Interviewer: The target is the lactose-specific EIIA component of an Enterococcus PTS system: MMGFQIIGVAGDAFDYFFEGARLYLTDEKEAAEESIKAGQALLAQVHTLQTKLIQAEANEEEVPYSVIMSHAQDHLTIAISWGRYCELLLQGGNVHA

The starting binder is an antibody Fv: VH: EVQLEQSGAELMKPGASVKISCKATGYTRRSYYMEWIKQRPGHSLEWIGEILAIIQQTYYNEKVKGKVTFTADASSNTAYMQLSSLTSEDSAVYYCARTLPTDQYWGQGTTLTVSS VL: DIELTQSPATLSVTPGDSVSLSCRASQSVRKRVHWYQQKSHESPRLLIKYAKKLDSGIPSRFSGSGSGTDFTLSINSVETEDFGVYFCQQRDSKPHTFGGGTKLDIK

Modelled complex:
């Protein structure tokens, strides 16, 4: 069930990014960076799964649509967005030192 | 409270393979790094490597490449380290450690003795 | 690999003394050094995270300092339960190497 795999791993990536932001805002920048790196590693894996789906659709292979798969894309978008936010936090921290 | 319980002591012959388990209980995040550390008697701690669980992404210390394999089973919340082609140099206590950005949890250690 | 050199190798003290243990890295590890205590036949115990942050439940007589290549673990007024071996670990790059340890003995 690829949709549940995407939801699970993307959700875990979001959790790491959220924790990273929280750690940054509480001045624990070293732990924040570690949390953000963990989120990035998980996000890269989800991108790999999604690339396989896109390639299958581009090759006119049967790719099932479902509510679960649509929900999985939403989780992935949230994780991507928070990953970018965390990158901005780390850049901003460097200029505010 | 997270607790890590490792499998029991092993007495092995040279050339054999062994698999050490590390089971987590208590509240835990599904996505975590499990690290493995070796300590020979009277020696320092040696970092063997890590696995990012749910995605099975591994990193091995170059010094143990080809000797060690990490796996993790999310359904049983258990990580494994397999050592192959055992020699007397592999006799040590092996620790698992679950690491998060702000927390660490250590297993009790597994003593491996390799004797000819 | 980043090498960590701990000194002294052994330190003999009387309870009540204050001590400092040194850890020097072969290249900058920023603030990514952890300190551990290991007593005989036990797993290592995390004391200090990221050079200076006390782990939960660790007595305030422990403190850490340093950045870059030079790091110090300080114990203010050593107690009898503090005897054992102390390790530093860098976590800036993989492999996450450990130092050779400093044994804290009773004089």
């Amino acid at each position: 069930m690829m949709g549940f795999q995407i939801i699970g791993v993307a959700g875990d990536a979001f959790d790491y990014f959220f924790e990273g932001a929280r750690l940054y805002l509480t001045d624990e920048k070293e732990a924040a960076e570690e949390s953000i790196k963990a989120g990035q590693a998980l996000l890269a894996q989800v991108h790999t799964l999604q690339t396989k789906l896109i390639q299958a659709e581009a090759n006119e292979e049967e790719v099932p649509y479902s509510v679960i798969m649509s929900h999985a894309q939403d989780h992935l978008t949230i994780a991507i967005s928070w990953g970018r936010y965390c990158e901005l936090l780390l850049q901003g921290g460097n200029v505010h030192a | 409270e997270v607790q890590l319980e490792q499998s029991g002591a092993e007495l092995m012959k040279p050339g054999a393979s062994v698999k050490i388990s590390c089971k987590a209980t208590g509240y835990t995040r599904r996505s975590y790094y499990m690290e493995w550390i070796k300590q020979r008697p009277g020696h320092s701690l040696e970092w063997i490597g890590e696995i990012l669980a749910i995605i099975q992404q591994t990193y091995y210390n170059e010094k143990v490449k080809g000797k060690v394999t990490f796996t993790a089973d999310a359904s049983s919340n258990t990580a494994y380290m397999q050592l192959s082609s055992l020699t007397s140099e592999d006799s040590a206590v092996y620790y698992c450690a679950r690491t998060l950005p702000t927390d660490q949890y250590w297993g009790q250690g597994t003593t491996l003795t390799v004797s000819s | 690999d980043i090498e960590l050199t701990q000194s002294p190798a052994t330190l003999s003290v009387t309870p009540g003394d204050s001590v400092s243990l040194s850890c020097r890295a072969s290249q900058s590890v920023r603030k990514r050094v952890h300190w551990y205590q290991q007593k005989s036949h036990e797993s290592p115990r995390l004391l200090i995270k990221y050079a200076k942050k006390l782990d939960s439940g660790i007595p305030s007589r422990f403190s850490g300092s340093g950045s870059g290549t030079d790091f110090t673990l300080s114990i203010n007024s050593v107690e009898t339960e503090d005897f054992g071996v102390y390790f530093c670990q860098q976590r800036d790059s993989k492999p996450h190497t450990f130092g050779g340890g400093t044994k804290l003995d009773i004089k």

Where does it sit?

Designer: On a mostly helical surface. The heavy chain covers target D12, Y16 and L42, while the light chain faces the target's acidic E30, E33 and E34. I label binder residues heavy or light and number each chain sequentially, without an antibody numbering scheme. All structures and binding effects here are computed predictions, not laboratory measurements.

Interviewer: Does light R32K damage binding?

Designer: It doesn't; predicted binding is stable. Arginine forms a salt bridge with target E33 and a hydrogen bond to the backbone of E30, resting against both. Lysine bridges to E33 and E34 but lies near the target's positive K37. These changes may cancel out. Only improvements carry forward, so the starting design remains the baseline.

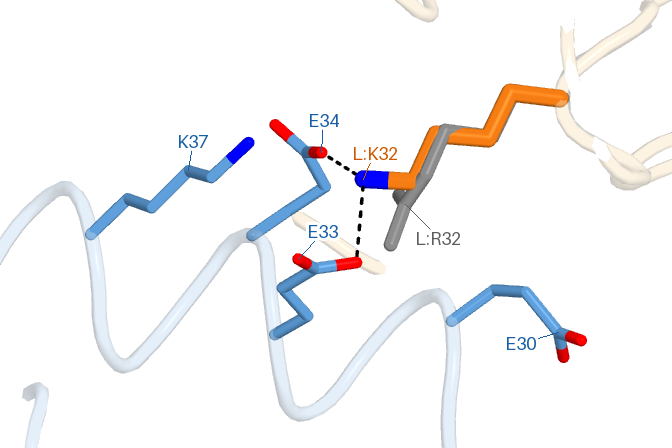
Light R32K, with the old side chain gray, the new one orange, and target E30, E33, E34 and K37 blue. The close-ups each come from a single predicted structure, whose polar contacts are dashed; some don't hold up in repeat predictions, and the text doesn't count them.

Interviewer: Should heavy L52V count as a gain of binding?

Designer: No, it is predicted to lose binding badly. Leucine rests against target L42, whereas the valine variant has no reliable bound structure. The shorter side chain may fail to reach that hydrophobic surface.

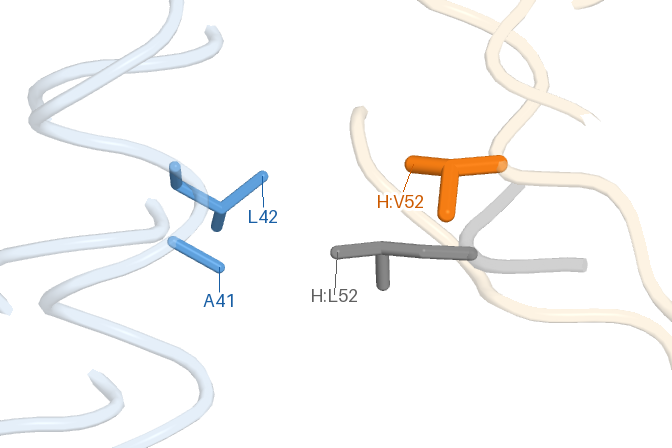
Heavy L52V beside target A41 and L42.

Interviewer: Gain, loss or no change from heavy L52I?

Designer: A large predicted loss, again without a dependable pose. Isoleucine matches leucine in size, so shape probably matters. Like valine, it branches next to the backbone, which may spoil the fit against target L42.

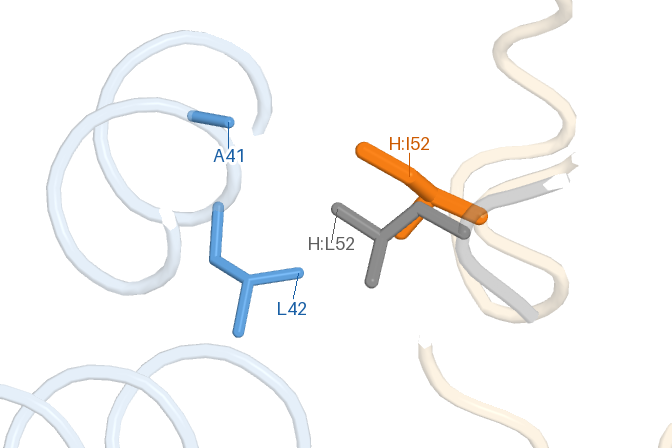
Heavy L52I beside target A41 and L42.

Interviewer: Does heavy S31R leave binding unchanged?

Designer: No, modelled binding drops sharply. Serine nestles against target D12 and Y16, hydrogen-bonding to D12 and, through its backbone, to Y16. The arginine variant cannot be placed confidently. Its charge should suit D12, so I suspect a lack of room.

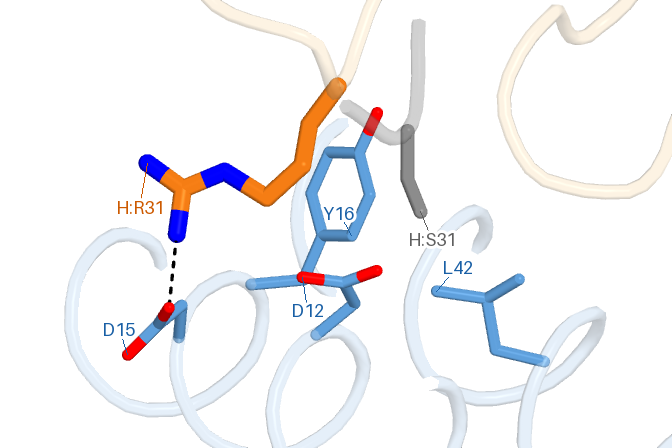
Heavy S31R with target D12, D15, Y16 and L42.

Interviewer: Is heavy R30K better, worse or the same as the baseline?

Designer: About the same in the predictions. Arginine makes a salt bridge to target D12 and a hydrogen bond to the G8 backbone, while lysine only grazes D12. A new salt bridge from heavy R29 to target E19 may compensate.

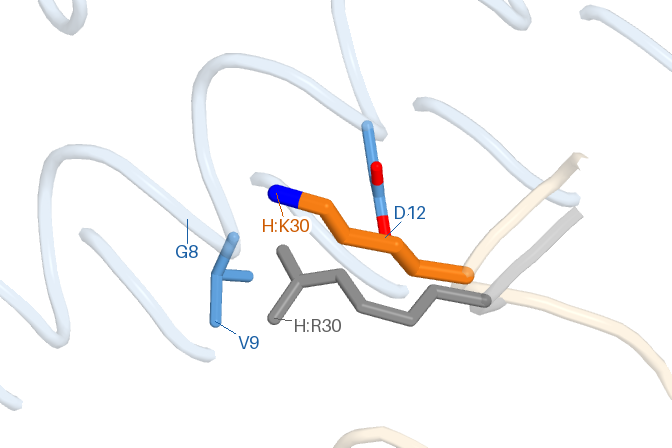
Heavy R30K with target G8, V9 and D12.

Interviewer: Assess whether light R30K/R32L/K53R damages binding.

Designer: It does; predicted binding suffers severely. In the baseline, light R30 and R32 both pair with target E33, and light K53 brushes target E28. The variant has no trustworthy pose. Leucine may suit the acidic patch poorly, but this round cannot separate the three edits.

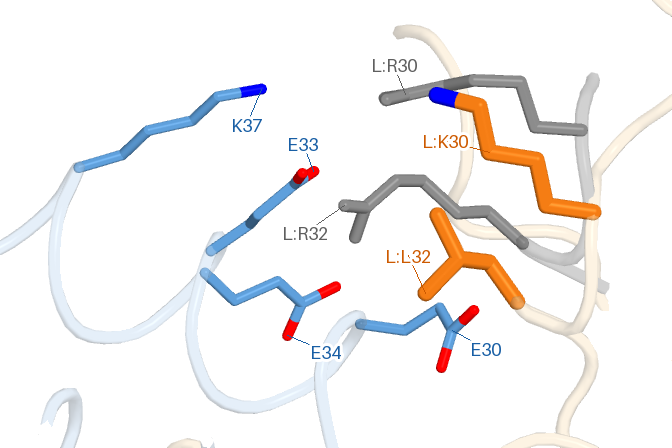
Light R30K/R32L with target E30, E33, E34 and K37.

Interviewer: Should light R91Y be considered a gain?

Designer: No, it is expected to lose binding. Arginine hardly reaches target E34, while tyrosine lies against it and adds a hydrogen bond. However, the binder shifts. Despite new contacts elsewhere, heavy R30 loses its bonds to target G8 and D12, and heavy S31 loses its backbone bond to target Y16. The local gain seems to cost more across the interface.

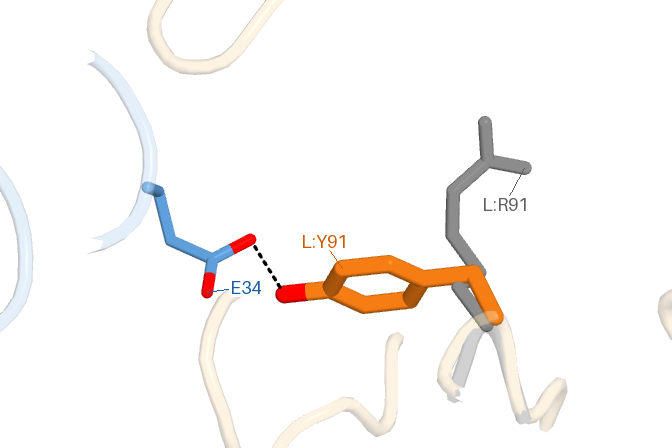
Light R91Y near target E34, with the old binder laid onto the new pose.

Interviewer: Gain, loss or no change from heavy S31K/I54L/P101S?

Designer: A large computed loss, with no convincing pose. The edits replace heavy S31, with its hydrogen bonds, heavy I54, which only skims the surface, and heavy P101, which fits against target Y16, A31 and S35. Lysine may crowd the site, as I suspect arginine does, but the blame could be shared.

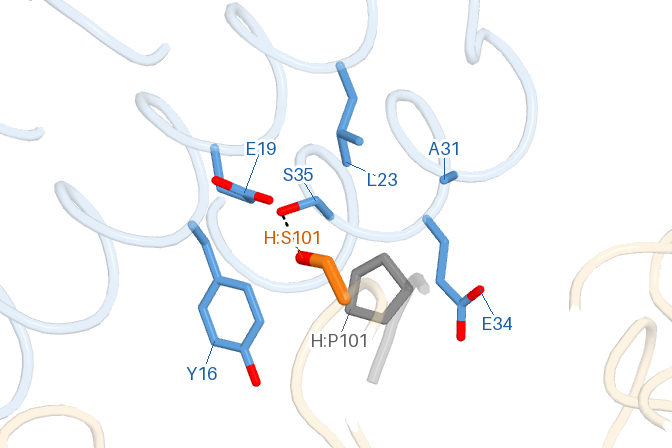
Heavy P101S with target Y16, E19, L23, A31, E34 and S35.

Interviewer: Does heavy S31T/L100T with light R32Y leave binding unchanged?

Designer: Yes, predicted binding is essentially unchanged. Heavy T31 keeps serine's hydrogen bonds and also touches target L42, while heavy T100 gives up a faint contact with target Y16. Light Y32 trades the salt bridge to target E33 for a hydrogen bond and lies against E30 and E34. A positive charge there appears dispensable.

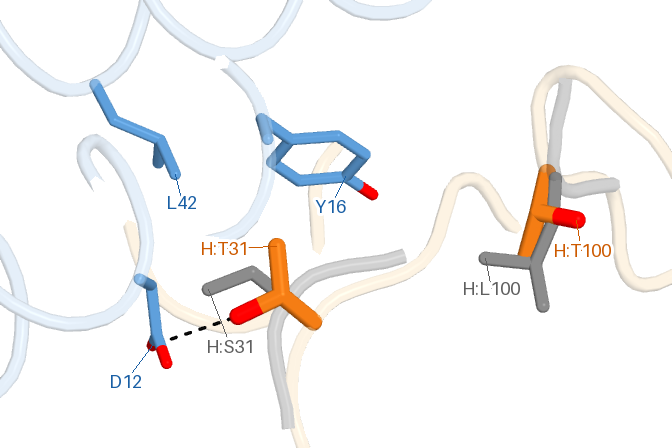
Heavy S31T/L100T with target D12, Y16 and L42.

Interviewer: Is heavy S31H better, worse or the same?

Designer: Far worse by prediction, and no reliable complex emerges. Histidine can form hydrogen bonds, but its ring probably cannot fit where serine or threonine meets target D12 and Y16.

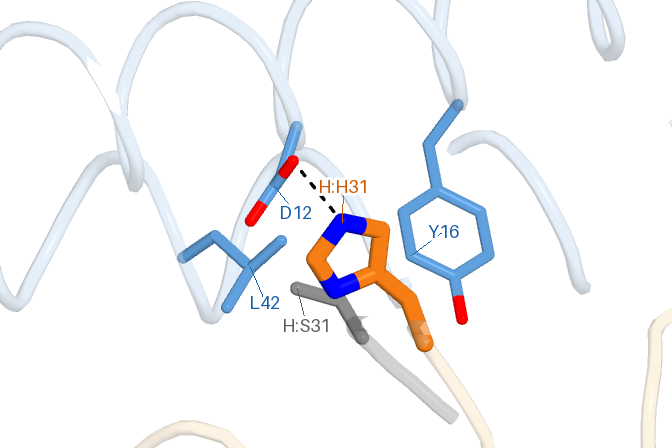
Heavy S31H with target D12, Y16 and L42.

Interviewer: Does heavy L52F damage binding?

Designer: It doesn't; predicted binding improves, and this becomes the baseline. Where leucine leans only on target L42, phenylalanine spans Y16, A38, A41 and L42. Heavy R29 also gains a salt bridge to target E19. The flat, nonpolar ring seems to fill this hydrophobic patch while avoiding the early branching of valine and isoleucine.

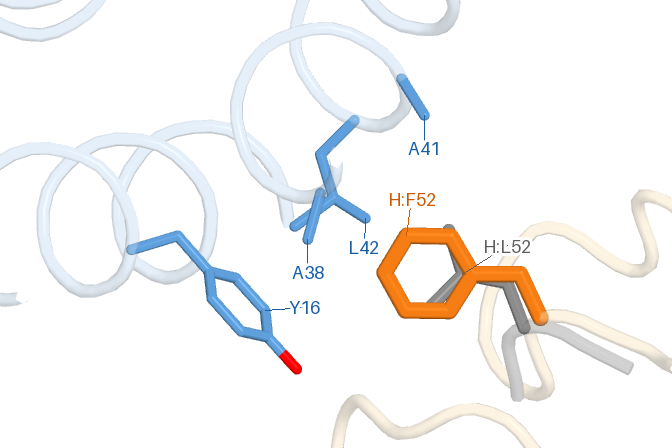
Heavy L52F with target Y16, A38, A41 and L42.

Interviewer: Should heavy F52Y count as a gain?

Designer: No, computed binding falls far below the new baseline, and the pose becomes uncertain. Tyrosine adds only a hydroxyl. Among target Y16, A38, A41 and L42, that group may lack space or be buried without a hydrogen-bond partner.

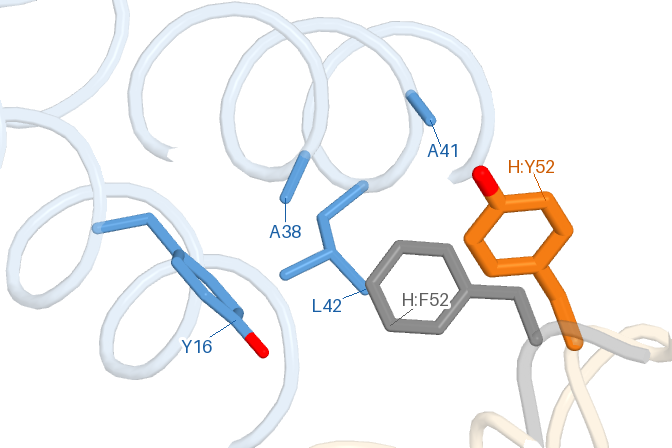
Heavy F52Y laid onto the earlier design's pose, with target Y16, A38, A41 and L42.

Interviewer: Gain, loss or no change from heavy A53M with light R32F/K52N?

Designer: A predicted gain, so all three join heavy F52 in the baseline. Light F32 lies across target E30, E33 and E34, replacing arginine's hydrogen bond and salt bridges. Heavy 53 and light 52 make no lasting contact before or after. Elsewhere, salt bridges from heavy R29 to target E19 and light K53 to target E28 disappear, and heavy R30 sits less snugly against target D12. The ring may help by covering the glutamates' carbon stems, but no edit is isolated.

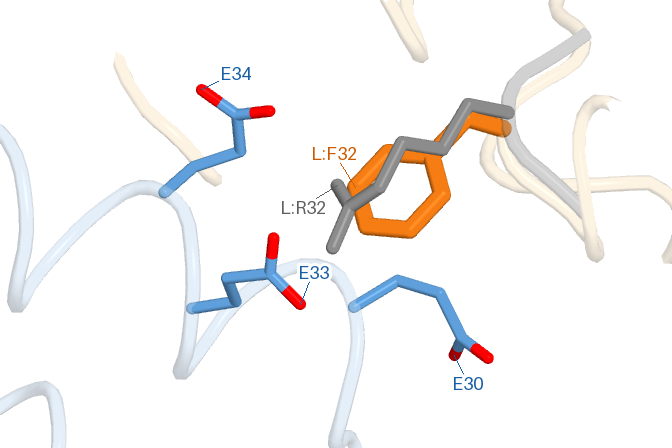
Light R32F with target E30, E33 and E34.

Interviewer: Does heavy Y32R leave binding unchanged?

Designer: No, modelled binding goes down steeply. Tyrosine just brushes target Y16, and arginine just brushes D12, but their neighbours change. Heavy R29 loses its contact with target Y16, heavy S31 its backbone bond to that residue, and heavy R30 its salt bridge to target D12. Heavy I54 and I55 gain contacts around target V9, apparently too little to compensate. The tyrosine may support the loop's shape.

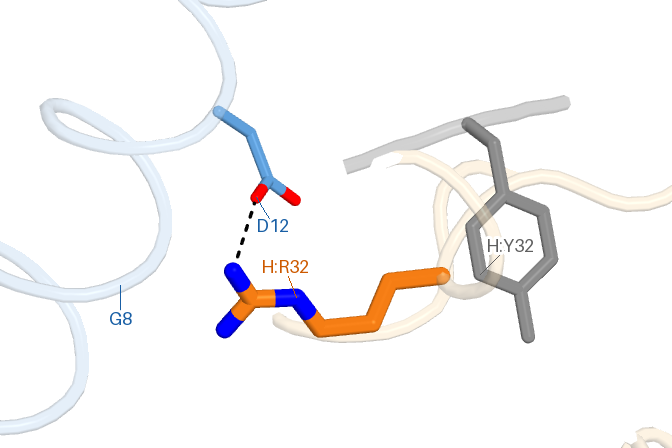
Heavy Y32R near target G8 and D12, with the old binder laid onto the new pose.

Interviewer: Is heavy D103E better, worse or the same?

Designer: Predicted binding is about the same, so the baseline stands. Neither side chain keeps contact with the target, and the charge is conserved.

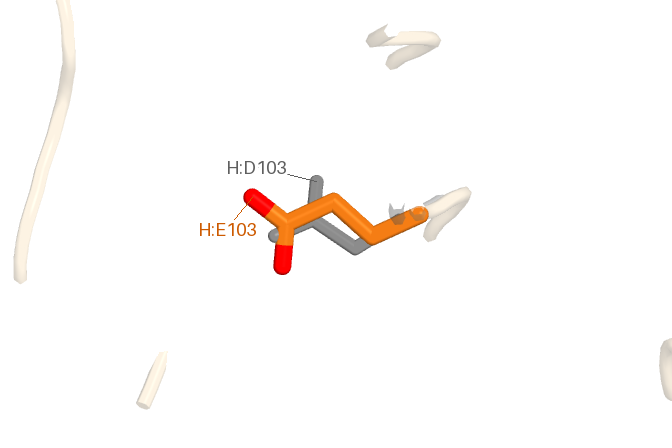
Heavy D103E, with no target residue close enough to draw.

Interviewer: Assess whether heavy I55V damages binding.

Designer: It doesn't; computed binding holds steady, and isoleucine stays. Both residues touch target L42 and Q45, with valine meeting V9 in place of A41. Heavy R30 also settles against target D12 again. This spot seems to tolerate a smaller hydrophobic group.

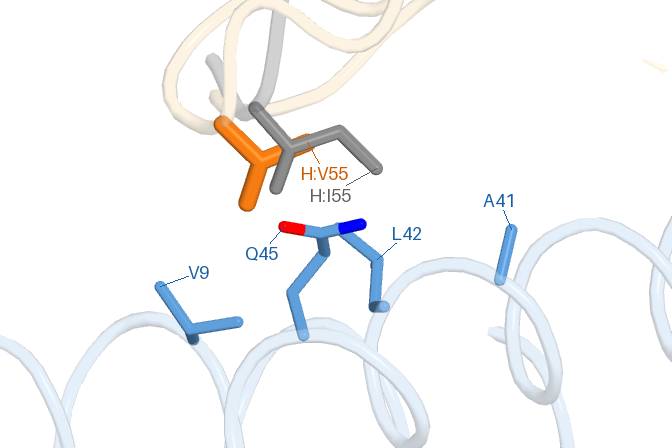
Heavy I55V with target V9, A41, L42 and Q45.

Interviewer: Should heavy R29H with light K31G/F32I be considered a gain?

Designer: No, the predicted loss is large. Heavy H29 retains little of arginine's contact with target Y16, and light G31 little of lysine's with target E30. Light I32 reaches only E30, where the ring also covers E33 and E34, and heavy S31 loses touch with target L42. Thinner contact on both chains probably explains the result, though each edit's share is unknown.

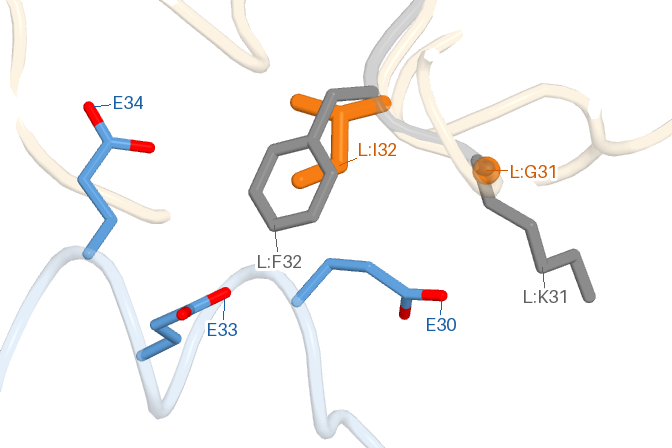
Light K31G/F32I with target E30, E33 and E34.

Interviewer: Which design comes out best overall?

Designer: The one carrying heavy L52F/A53M and light R32F/K52N: VH: EVQLEQSGAELMKPGASVKISCKATGYTRRSYYMEWIKQRPGHSLEWIGEIFMIIQQTYYNEKVKGKVTFTADASSNTAYMQLSSLTSEDSAVYYCARTLPTDQYWGQGTTLTVSS VL: DIELTQSPATLSVTPGDSVSLSCRASQSVRKFVHWYQQKSHESPRLLIKYANKLDSGIPSRFSGSGSGTDFTLSINSVETEDFGVYFCQQRDSKPHTFGGGTKLDIK

It is predicted to bind far better than the starting design, with moderate confidence in its interface.

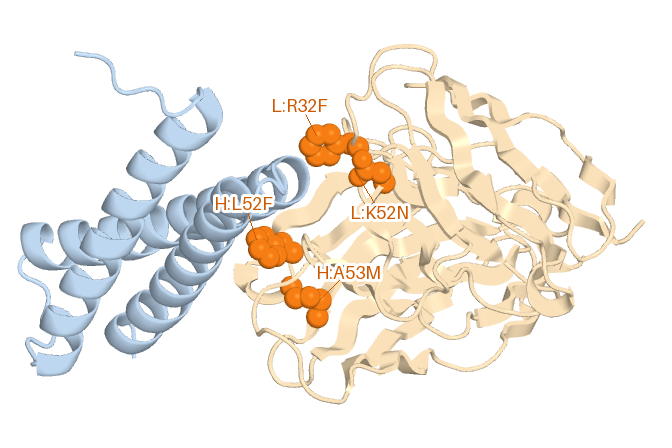
The final complex, with the target pale blue, the binder pale orange and side chains that differ from the start as orange spheres.

Interviewer: What does this target want from a binder?

Designer: The predictions favor phenylalanine at heavy 52, against target Y16, A38, A41 and L42, with isoleucine or valine nearby at heavy 55. At heavy 31 they favor a small hydroxyl side chain that bonds to target D12. Heavy Y32 seems worth keeping to support that loop, while heavy 30 accepts arginine or lysine. Heavy R29, L100 and P101 also surround target Y16, though none is tested alone.

On the target's acidic patch, light R30 supplies a salt bridge, and light K31 and Y50 add close contact. Light 32 appears to accept a long positive side chain or an aromatic ring, with phenylalanine in the best combination.

The predictions argue against bulk at heavy 31, early branching or a hydroxyl at heavy 52, arginine at heavy 32 and tyrosine at light 91. Leucine and isoleucine at light 32 are also suspect, though they appear only alongside other edits.